The target is a BrnT family toxin from Sphingobium fuliginis.

Target sequence: MEVESDPAKDATNIAKHGVSLQAAERFDWDTALVVEDDRFDYGEMRFYAVGYIGDRLHTLIYADGSHEDAVRAISLWPSTRAEVKRYEA

Starting antibody Fv, numbered sequentially along each chain: VH: QVQLVESGGGVVQPGRSLRLSCAASGFTFSDYGMHWVRQAPGKGLEWVAVMWFDESKKDYVDSVKGRFTISRDNSKNTLYLQMNRLRAEDTAVYYCARASGGSDDDDDYDKDYGMDVWGQGTTVTVSS VL: DIQMTQSPSSLSASVGDRVTITCRASQGIFVFLGWYQQKPGKAPKRLIYATDELESGVPSRFSGSGSGTEFTLTISSVQPEDFVTYYCLQGRGRPWTFGGGTKVEIK

Predicted structure:
Amino acid sequence: MEVESDPAKDATNIAKHGVSLQAAERFDWDTALVVEDDRFDYGEMRFYAVGYIGDRLHTLIYADGSHEDAVRAISLWPSTRAEVKRYEA
Amino acid sequence: QVQLVESGGGVVQPGRSLRLSCAASGFTFSDYGMHWVRQAPGKGLEWVAVMWFDESKKDYVDSVKGRFTISRDNSKNTLYLQMNRLRAEDTAVYYCARASGGSDDDDDYDKDYGMDVWGQGTTVTVSS
Amino acid sequence: DIQMTQSPSSLSASVGDRVTITCRASQGIFVFLGWYQQKPGKAPKRLIYATDELESGVPSRFSGSGSGTEFTLTISSVQPEDFVTYYCLQGRGRPWTFGGGTKVEIK
């Protein structure tokens, strides 16, 4: 899975969450919990995913990338307690 | 200080119109989506409408579709609710509220979602 | 539409009691649940977002838990100012829907 990202959003994500969007290239899609993100009318389908990067759960907001083997990473943060609990439920 | 102040409420007869305003201050208004929420006397909270920072994107609860129009003027930091063909069941305190999570990128929401700042409300009474 | 069933609609408690309020969603809302407090004659105030994230300035006696379809607000030791009404709000999708509210009354 190729990860695409906007450099300006990556800079904001690092400042806000301490994580580069490029870390999503190591996201474990096979065990991820994925739900559709309907919180806002984005004009596109977006997804809210909880999955491992290394040994720590992270939450990734993503959309379809420019081609079928790519995703566009929008936001990424170390998962919250509620997200971890939901993943482990 | 982040603040929202509603105005324009009043007593009107059924079938009439009112326009509510919500003046925003203390934040970059154009970066945020905005909600209207109402509360009928003695009742719970009901979401009414949303306008995103992209002014073309808006939505309404079914009971007001076709009668209410949400709009905003980013140059005046003001949200509006035009209420036409008012009915007795529209009687409520109307609150404006800021959508949280819109402060970074225009369309980039993360874990902070909801209505983080509320105005004091303005009362609309629809009665004969 | 996502229906939020909040229970109980009212409860009585004494100062110092542990109070628990429940919201149940008609379909999965993941963690997209907030809790709001409303004092009489005042606007709602957000207490908790994203299920268990405490808003700045909210006392630590308030906590949230749950996921999927069932969520709780807990007040570990209720104080005199807490005898007011509470609402949950689902943030999963439109239309955004509140629970019916829970009035916490002094016993």
């Amino acid at each position: 899975m190729e990860v695409e990202s906007d450099p300006a959003k990556d800079a904001t994500n690092i400042a806000k969450h301490g994580v580069s969007l490029q870390a999503a290239e190591r996201f474990d899609w096979d065990t991820a919990l994925v739900v559709e993100d309907d919180r806002f009318d984005y004009g596109e389908m977006r997804f809210y995913a909880v999955g491992y990067i290394g040994d720590r759960l992270h939450t990734l907001i993503y959309a379809d990338g420019s081609h079928e083997d790519a995703v566009r990473a929008i936001s990424l943060w170390p998962s919250t307690r509620a997200e971890v609990k939901r993943y482990e439920a | 200080q982040v603040q929202l102040v509603e105005s324009g409420g009043g007593v009107v007869q059924p079938g009439r119109s009112l326009r509510l305003s919500c003046a925003a201050s203390g934040f970059t208004f154009s970066d945020y989506g905005m909600h209207w929420v109402r509360q009928a006397p003695g009742k719970g909270l009901e979401w009414v409408a949303v306008m995103w920072f992209d002014e073309s994107k808006k939505d309404y609860v079914d009971s007001v579709k076709g009668r209410f129009t949400i709009s905003r003027d980013n140059s005046k930091n003001t949200l509006y609710l035009q209420m036409n063909r008012l009915r007795a069941e529209d009687t409520a305190v109307y609150y404006c509220a800021r959508a949280s999570g819109g402060s970074d990128d225009d369309d980039d929401y993360d874990k902070d979602y909801g209505m983080d700042v509320w105005g004091q409300g303005t009362t609309v009474t629809v009665s004969s | 539409d996502i229906q939020m069933t909040q229970s109980p609609s009212s409860l009585s408690a004494s100062v110092g009691d542990r109070v628990t309020i429940t919201c149940r969603a008609s379909q999965g809302i993941f963690v997209f649940l907030g809790w709001y407090q409303q004092k009489p004659g005042k606007a709602p105030k957000r207490l908790i977002y994203a299920t268990d994230e405490l808003e700045s300035g909210v006392p630590s006696r308030f906590s949230g838990s749950g996921s999927g379809t069932e969520f709780t607000l807990t007040i570990s030791s209720v104080q005199p100012e807490d005898f007011v009404t509470y609402y949950c709000l689902q943030g999963r999708g439109r239309p955004w829907t509140f629970g019916g509210g829970t009035k916490v009354e002094i016993k």

All structures and outcomes described here are computed predictions, and none has been tested by experiment.

The first trial introduces light W96F in CDR-L3, and predicted affinity is about the same as for the starting design. Tryptophan and phenylalanine both only graze target R39, so the smaller ring appears to alter little. The starting design remains the reference, the best design so far and the one on which the next mutations are made.

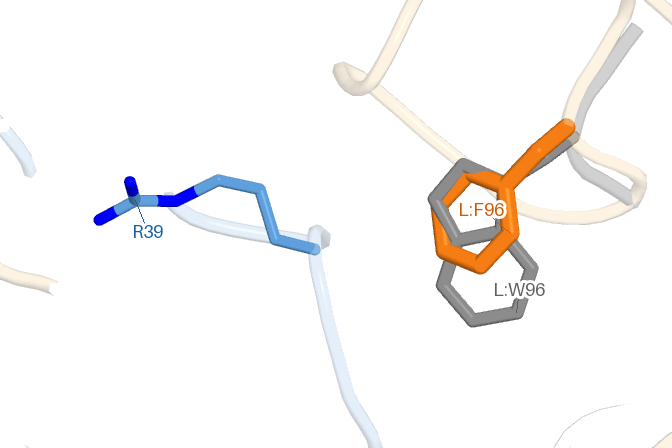
Light W96F beside target R39, with the old side chain in gray, the new one in orange and the target in blue. Here and below, any dashes link polar atoms that lie close in one sampled model; only those that persist from model to model count as bonds in the text.

Trial 2 combines heavy F53I with heavy D110F and gives lower predicted affinity. In the reference, heavy F53 rests on target F40. Heavy D110, in CDR-H3, forms a salt bridge with target K16, hydrogen bonds to target H17 and, through its own backbone, to target R39, and lies against target W77. Neither replacement keeps a stable contact, and heavy Y109 also leaves target F40 while light R92 loses its salt bridge to target D38. Either mutation could be responsible, and both are discarded.

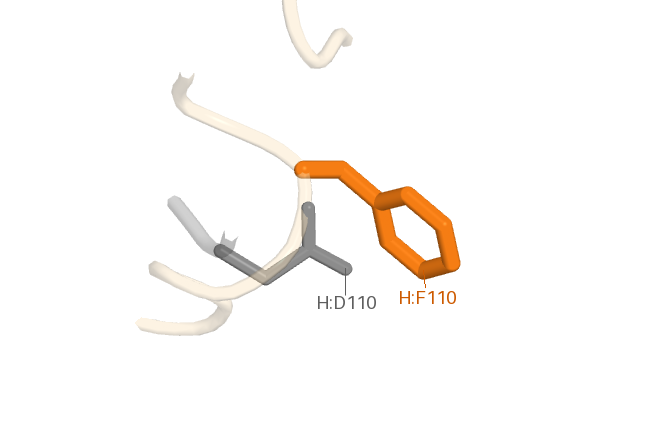
Heavy D110F, with the old binder superimposed on the new pose and no target residue near enough to draw.

With heavy D110R alone, in trial 3, predicted affinity is higher. The arginine gives up the aspartate's polar bonds but stays against target W77, whose indole ring is a plausible partner for a long cationic side chain. The loop's other contacts shift: heavy Y109 moves from target F40 to target S75 and W77, heavy K111 leaves W77, and heavy D112 settles on F40. The gain may come from this rearrangement as much as from the arginine's own contact. This design becomes the reference.

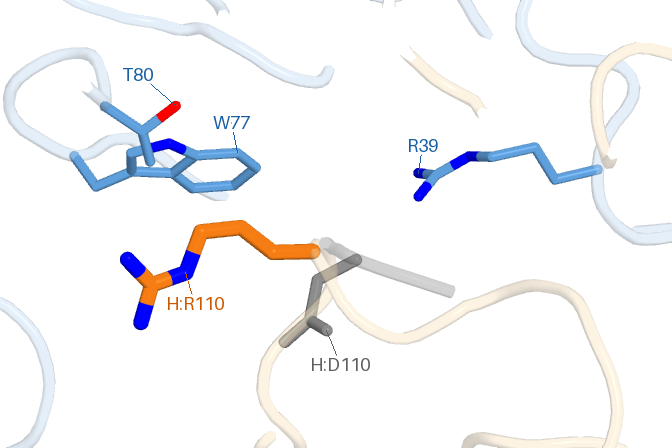
Heavy D110R with target R39, W77 and T80, the old binder superimposed on the new pose.

Heavy S100G and heavy D107E, both in CDR-H3, lower predicted affinity in trial 4. Glycine loses the serine's faint contact with target F40, while glutamate, like the aspartate before it, only brushes target K16. Heavy D112 also comes away from F40. A more flexible loop could account for this, though the two mutations cannot be separated, and neither is kept.

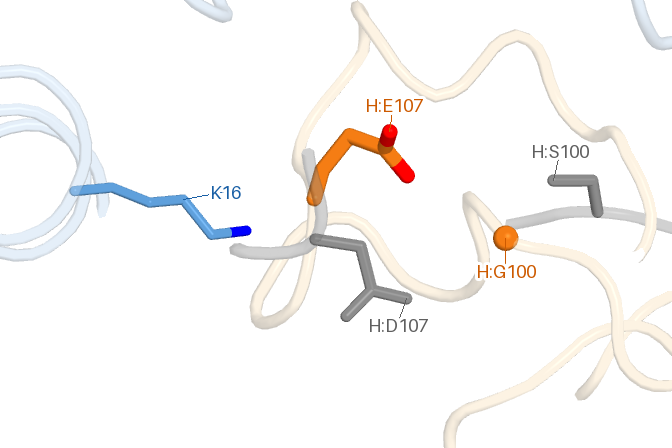
Heavy D107E and heavy S100G, shown with target K16.

Trial 5 pairs heavy D112P with heavy Y113K, and predicted affinity is far lower. Heavy D112 lies against target F40 and hydrogen bonds to target Y42, whereas proline does neither. At heavy 113, the tyrosine's contact with target R39 gives way to a lysine against F40, and heavy K57 separates from target D41. Proline may distort the loop, and lysine is probably a poor neighbour for the positively charged R39. The reference is unchanged.

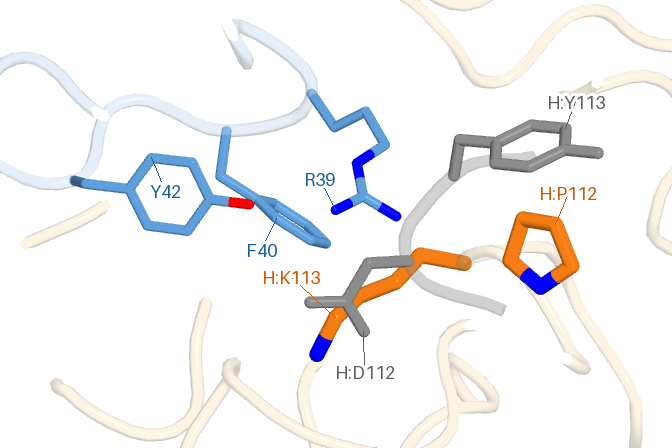
Heavy D112P and heavy Y113K among target R39, F40 and Y42.

In trial 6, light F32V in CDR-L1 leaves predicted affinity lower. The phenylalanine spans target R39 and Y48, but valine reaches only R39. Elsewhere, heavy F53 replaces heavy D112 against target F40, and light D52 trades its salt bridge with target R81 for a hydrogen bond to the backbone of target A82. The shorter reach is the likeliest cost, and the phenylalanine stays.

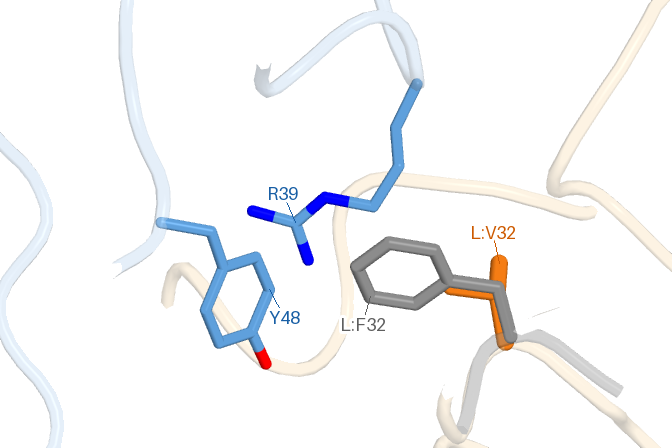
Light F32V next to target R39 and Y48.

Trial 7 makes light F32E together with light D52G, with essentially no change in predicted affinity. Glutamate keeps contact with both target R39 and Y48, adding a salt bridge to the former and a hydrogen bond to the latter. Glycine, in CDR-L2, forfeits the salt bridge to target R81, while heavy D112 leaves target F40 and light F30 leaves target L33. Gains and losses may cancel, which would suggest that light 32 needs reach more than aromaticity. The pair is not carried forward.

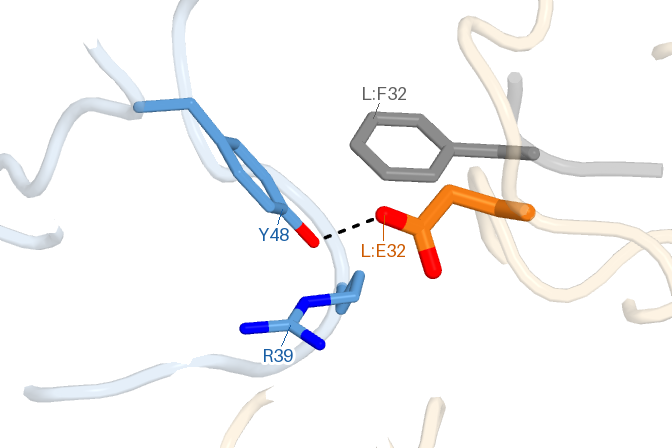
Light F32E next to target R39 and Y48.

Heavy D112H and light G91Q follow in trial 8, and predicted affinity is higher. Histidine preserves the aspartate's contact with target F40 and its hydrogen bond to target Y42, and its backbone now bonds to target R39. In CDR-L3, glutamine hydrogen bonds to the backbone of R39, a residue that the glycine scarcely reached. Light R94 gains a salt bridge to target D38 as light D52 loses its own to target R81. Firmer anchoring around R39 plausibly explains the result, although neither mutation can take sole credit. Both enter the reference.

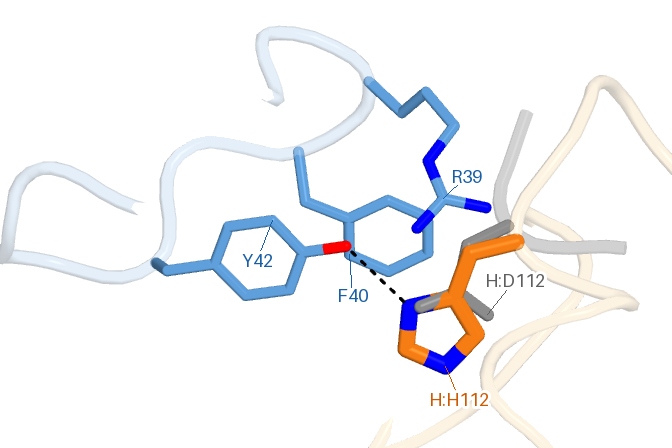
Heavy D112H with target R39, F40 and Y42.

Trial 9 places heavy G33F in CDR-H1 and yields lower predicted affinity. The new ring lies against target F40, where glycine made no lasting contact. Heavy K57 gains a salt bridge to target D41, and light R92 takes over from light R94 as the partner of target D38. These contacts do not explain the decline, and the mutation is set aside.

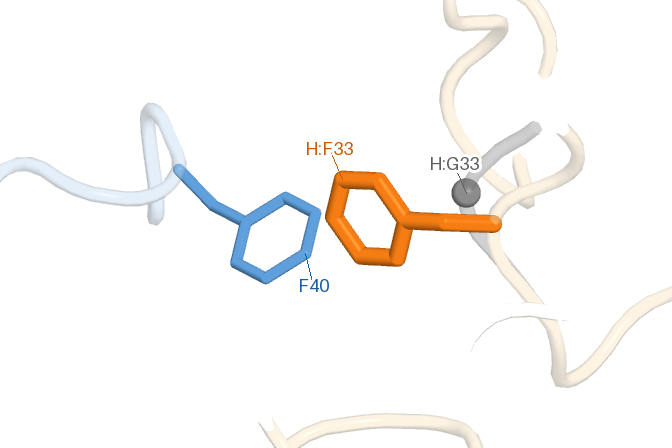
Heavy G33F beside target F40.

When heavy W52F and light F30S are combined in trial 10, predicted affinity is far lower. In the reference, heavy W52 in CDR-H2 covers target F40 and D41, and light F30 in CDR-L1 sits on a largely hydrophobic patch of target L33, V35, Y48, V50 and R86. The mutant cannot be placed reliably on the target, so its contacts are unknown. Shrinking both aromatic residues probably removes too much buried surface, and the pair is rejected.

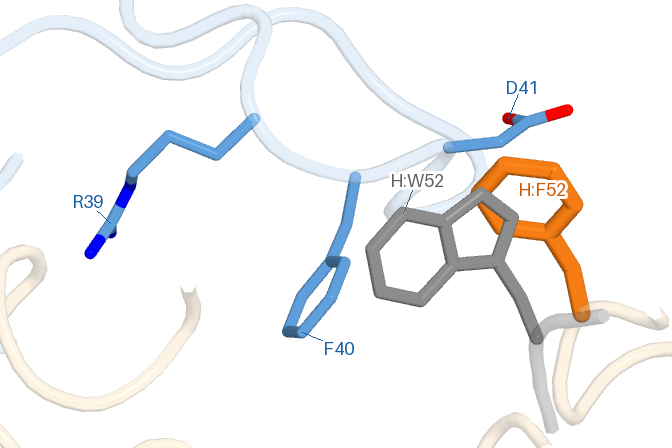
Heavy W52F, shown with target R39, F40 and D41.

Trial 11 tests heavy G101S with light V31I, and predicted affinity comes out lower. Serine, like glycine, only skims target F40, and isoleucine meets target A82 and E83 just as valine does. Heavy K57 even gains a salt bridge to target D41. The contacts offer no clear cause for the loss, and the reference stands.

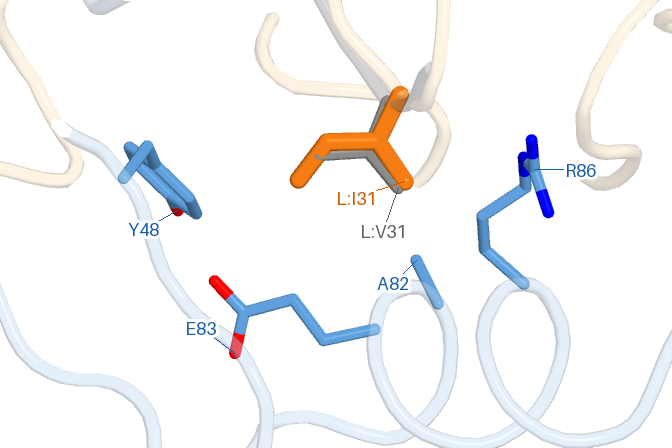
Light V31I with target Y48, A82, E83 and R86.

Heavy Y113F and light E53Q give higher predicted affinity in trial 12. Phenylalanine keeps a ring against target R39 but cannot make the tyrosine's hydrogen bond to target Y48, so that bond seems dispensable. Light 53 stays at the fringe of target T80 after losing its charge. Light D52 now rests on target A82, and heavy K57 forms a salt bridge with target D41. That bridge also appeared in trials 9 and 11, so it is unlikely to be a sufficient explanation. Both mutations are retained, with their separate contributions unresolved.

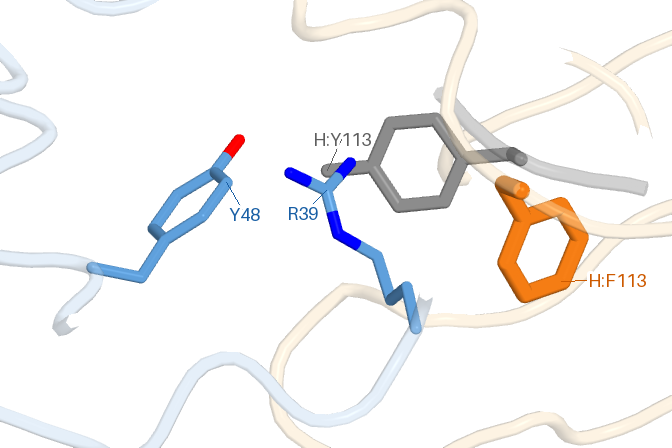
Heavy Y113F near target R39 and Y48.

After heavy D31L and light A50S, in trial 13, predicted affinity is roughly level with the reference. Heavy 31 has no stable contact as either aspartate or leucine. Serine at light 50 keeps the alanine's marginal contact with target A82 and adds an equally faint one with target R39. Both sites seem too peripheral for these mutations to matter, and neither is adopted.

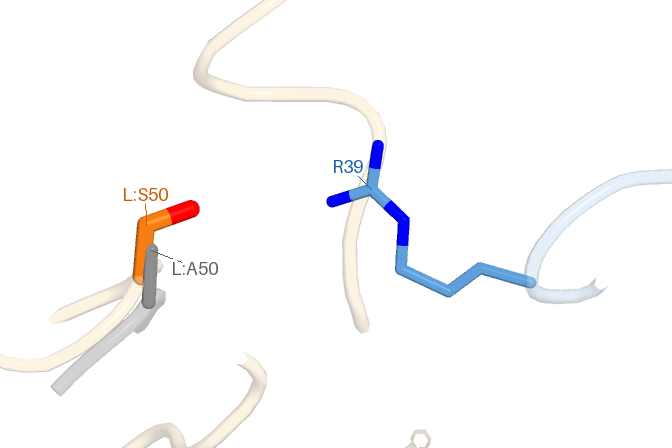
Light A50S beside target R39.

Trial 14 returns to heavy G33F, and predicted affinity is higher. As in trial 9, phenylalanine supplies a contact with target F40 that glycine lacks, but the surroundings respond differently. Heavy F53 leaves F40, and heavy D104 comes against target K9. Heavy Y109 gives up its backbone bond to target R39 and its packing against target Y42, gaining a hydrogen bond to target D37 and contact with target Y48. The two backgrounds differ only by heavy Y113F and light E53Q, so the ring's benefit appears to depend on one or both, perhaps through the seating of CDR-H3. Heavy G33F joins the reference.

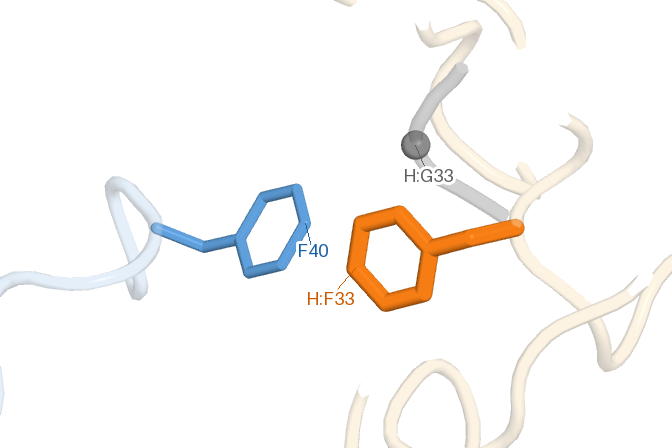
Heavy G33F, shown with target F40.

Reverting light 91 through Q91G in trial 15 makes predicted affinity lower. In this reference the glutamine only grazes target R39, and glycine does the same. The losses fall in the heavy chain, where D104 no longer touches or bonds to target K9 and Y109 leaves target Y48. The glutamine may therefore act indirectly by supporting CDR-H3, and it is kept.

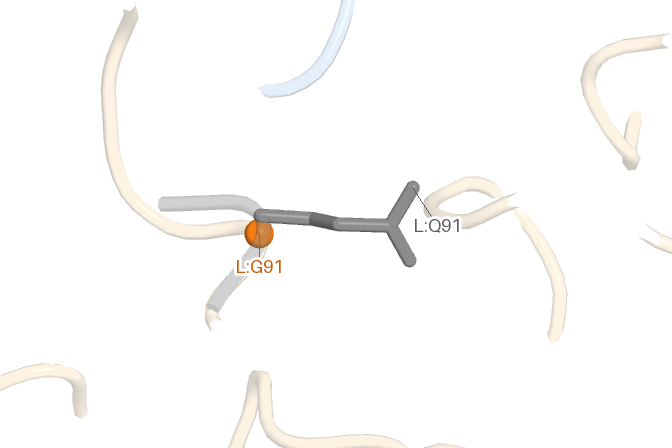
Light Q91G, with no target residue near enough to draw.

Trial 16 introduces light D52S, for which predicted affinity is lower. The aspartate hydrogen bonds to the backbone of target A82, whereas serine only brushes target T80, R81 and A82. A carboxylate suits the exposed backbone amides near the start of a helix, and serine may be too short to substitute. Removing this aspartate carried no net cost in trial 7, but the background differed and light F32E may have compensated. Light D52 is retained.

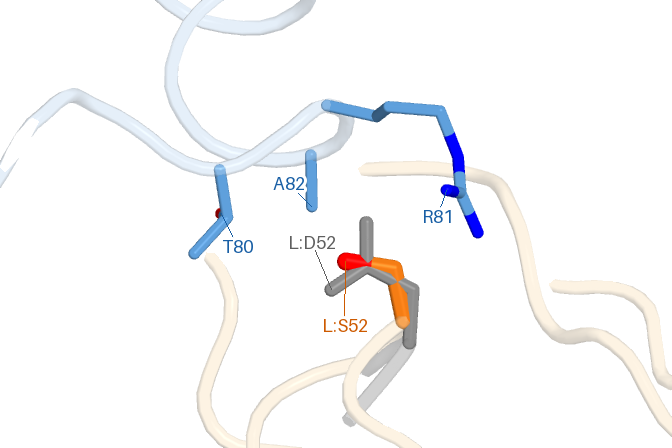
Light D52S with target T80, R81 and A82.

In trial 17, heavy Y109I and heavy F113E result in far lower predicted affinity. Heavy Y109 hydrogen bonds to target D37 and Y42 and nestles among target Y48, I61, I74 and W77, of which isoleucine keeps only I61 and W77. Heavy F113 lies against target R39, F40 and Y42, while glutamate hardly reaches R39 and F40, despite a charge complementary to the arginine. Heavy W52 gains a hydrogen bond to the backbone of target D41, and heavy D104 loses its packing against target K9. The missing aromatic surface probably dominates, and both mutations are discarded.

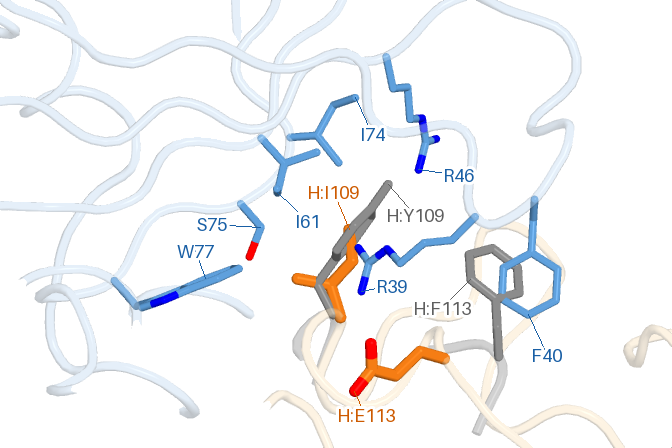
Heavy Y109I and heavy F113E among target R39, F40, R46, I61, I74, S75 and W77.

The best design overall is the reference from trial 14, whose predicted affinity is far higher than that of the starting design. It carries heavy G33F, D110R, D112H and Y113F with light E53Q and G91Q, and its interface is modelled with confidence.

Final design: VH: QVQLVESGGGVVQPGRSLRLSCAASGFTFSDYFMHWVRQAPGKGLEWVAVMWFDESKKDYVDSVKGRFTISRDNSKNTLYLQMNRLRAEDTAVYYCARASGGSDDDDDYRKHFGMDVWGQGTTVTVSS VL: DIQMTQSPSSLSASVGDRVTITCRASQGIFVFLGWYQQKPGKAPKRLIYATDQLESGVPSRFSGSGSGTEFTLTISSVQPEDFVTYYCLQQRGRPWTFGGGTKVEIK

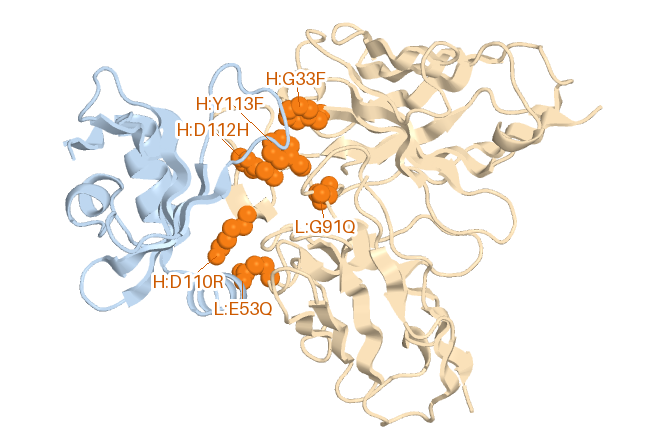
The whole final complex, with the target in pale blue, the binder in pale orange and side chains that differ from the start as orange spheres.

The predictions favor a binder that surrounds the target loop from D37 to Y42 with aromatic side chains. Heavy F33, W52 and F113 and light W96 gather around target F40, although the ring at heavy 33 helps only once heavy F113 and light Q53 are present. Heavy 109 suits a tyrosine, which can both bond to this loop and cover the neighbouring strands. Against target W77, arginine at heavy 110 is preferred to aspartate. Glutamine is preferred to glycine at light 91, whereas histidine at heavy 112 is supported only in combination with it.

In the light chain, the favored design also has a large hydrophobic residue at 30 over target V35, Y48 and V50, a side chain at 32 that reaches both target R39 and Y48, an aspartate at 52 for the backbone of target A82, and an arginine near target D38. The predictions weigh most heavily against paired mutations that shrink or remove the aromatic anchors, including those that put a charge at heavy 113 or a proline beside it. They also give little reason to value an added salt bridge in itself, since close packing and the seating of CDR-H3 appear to count for more.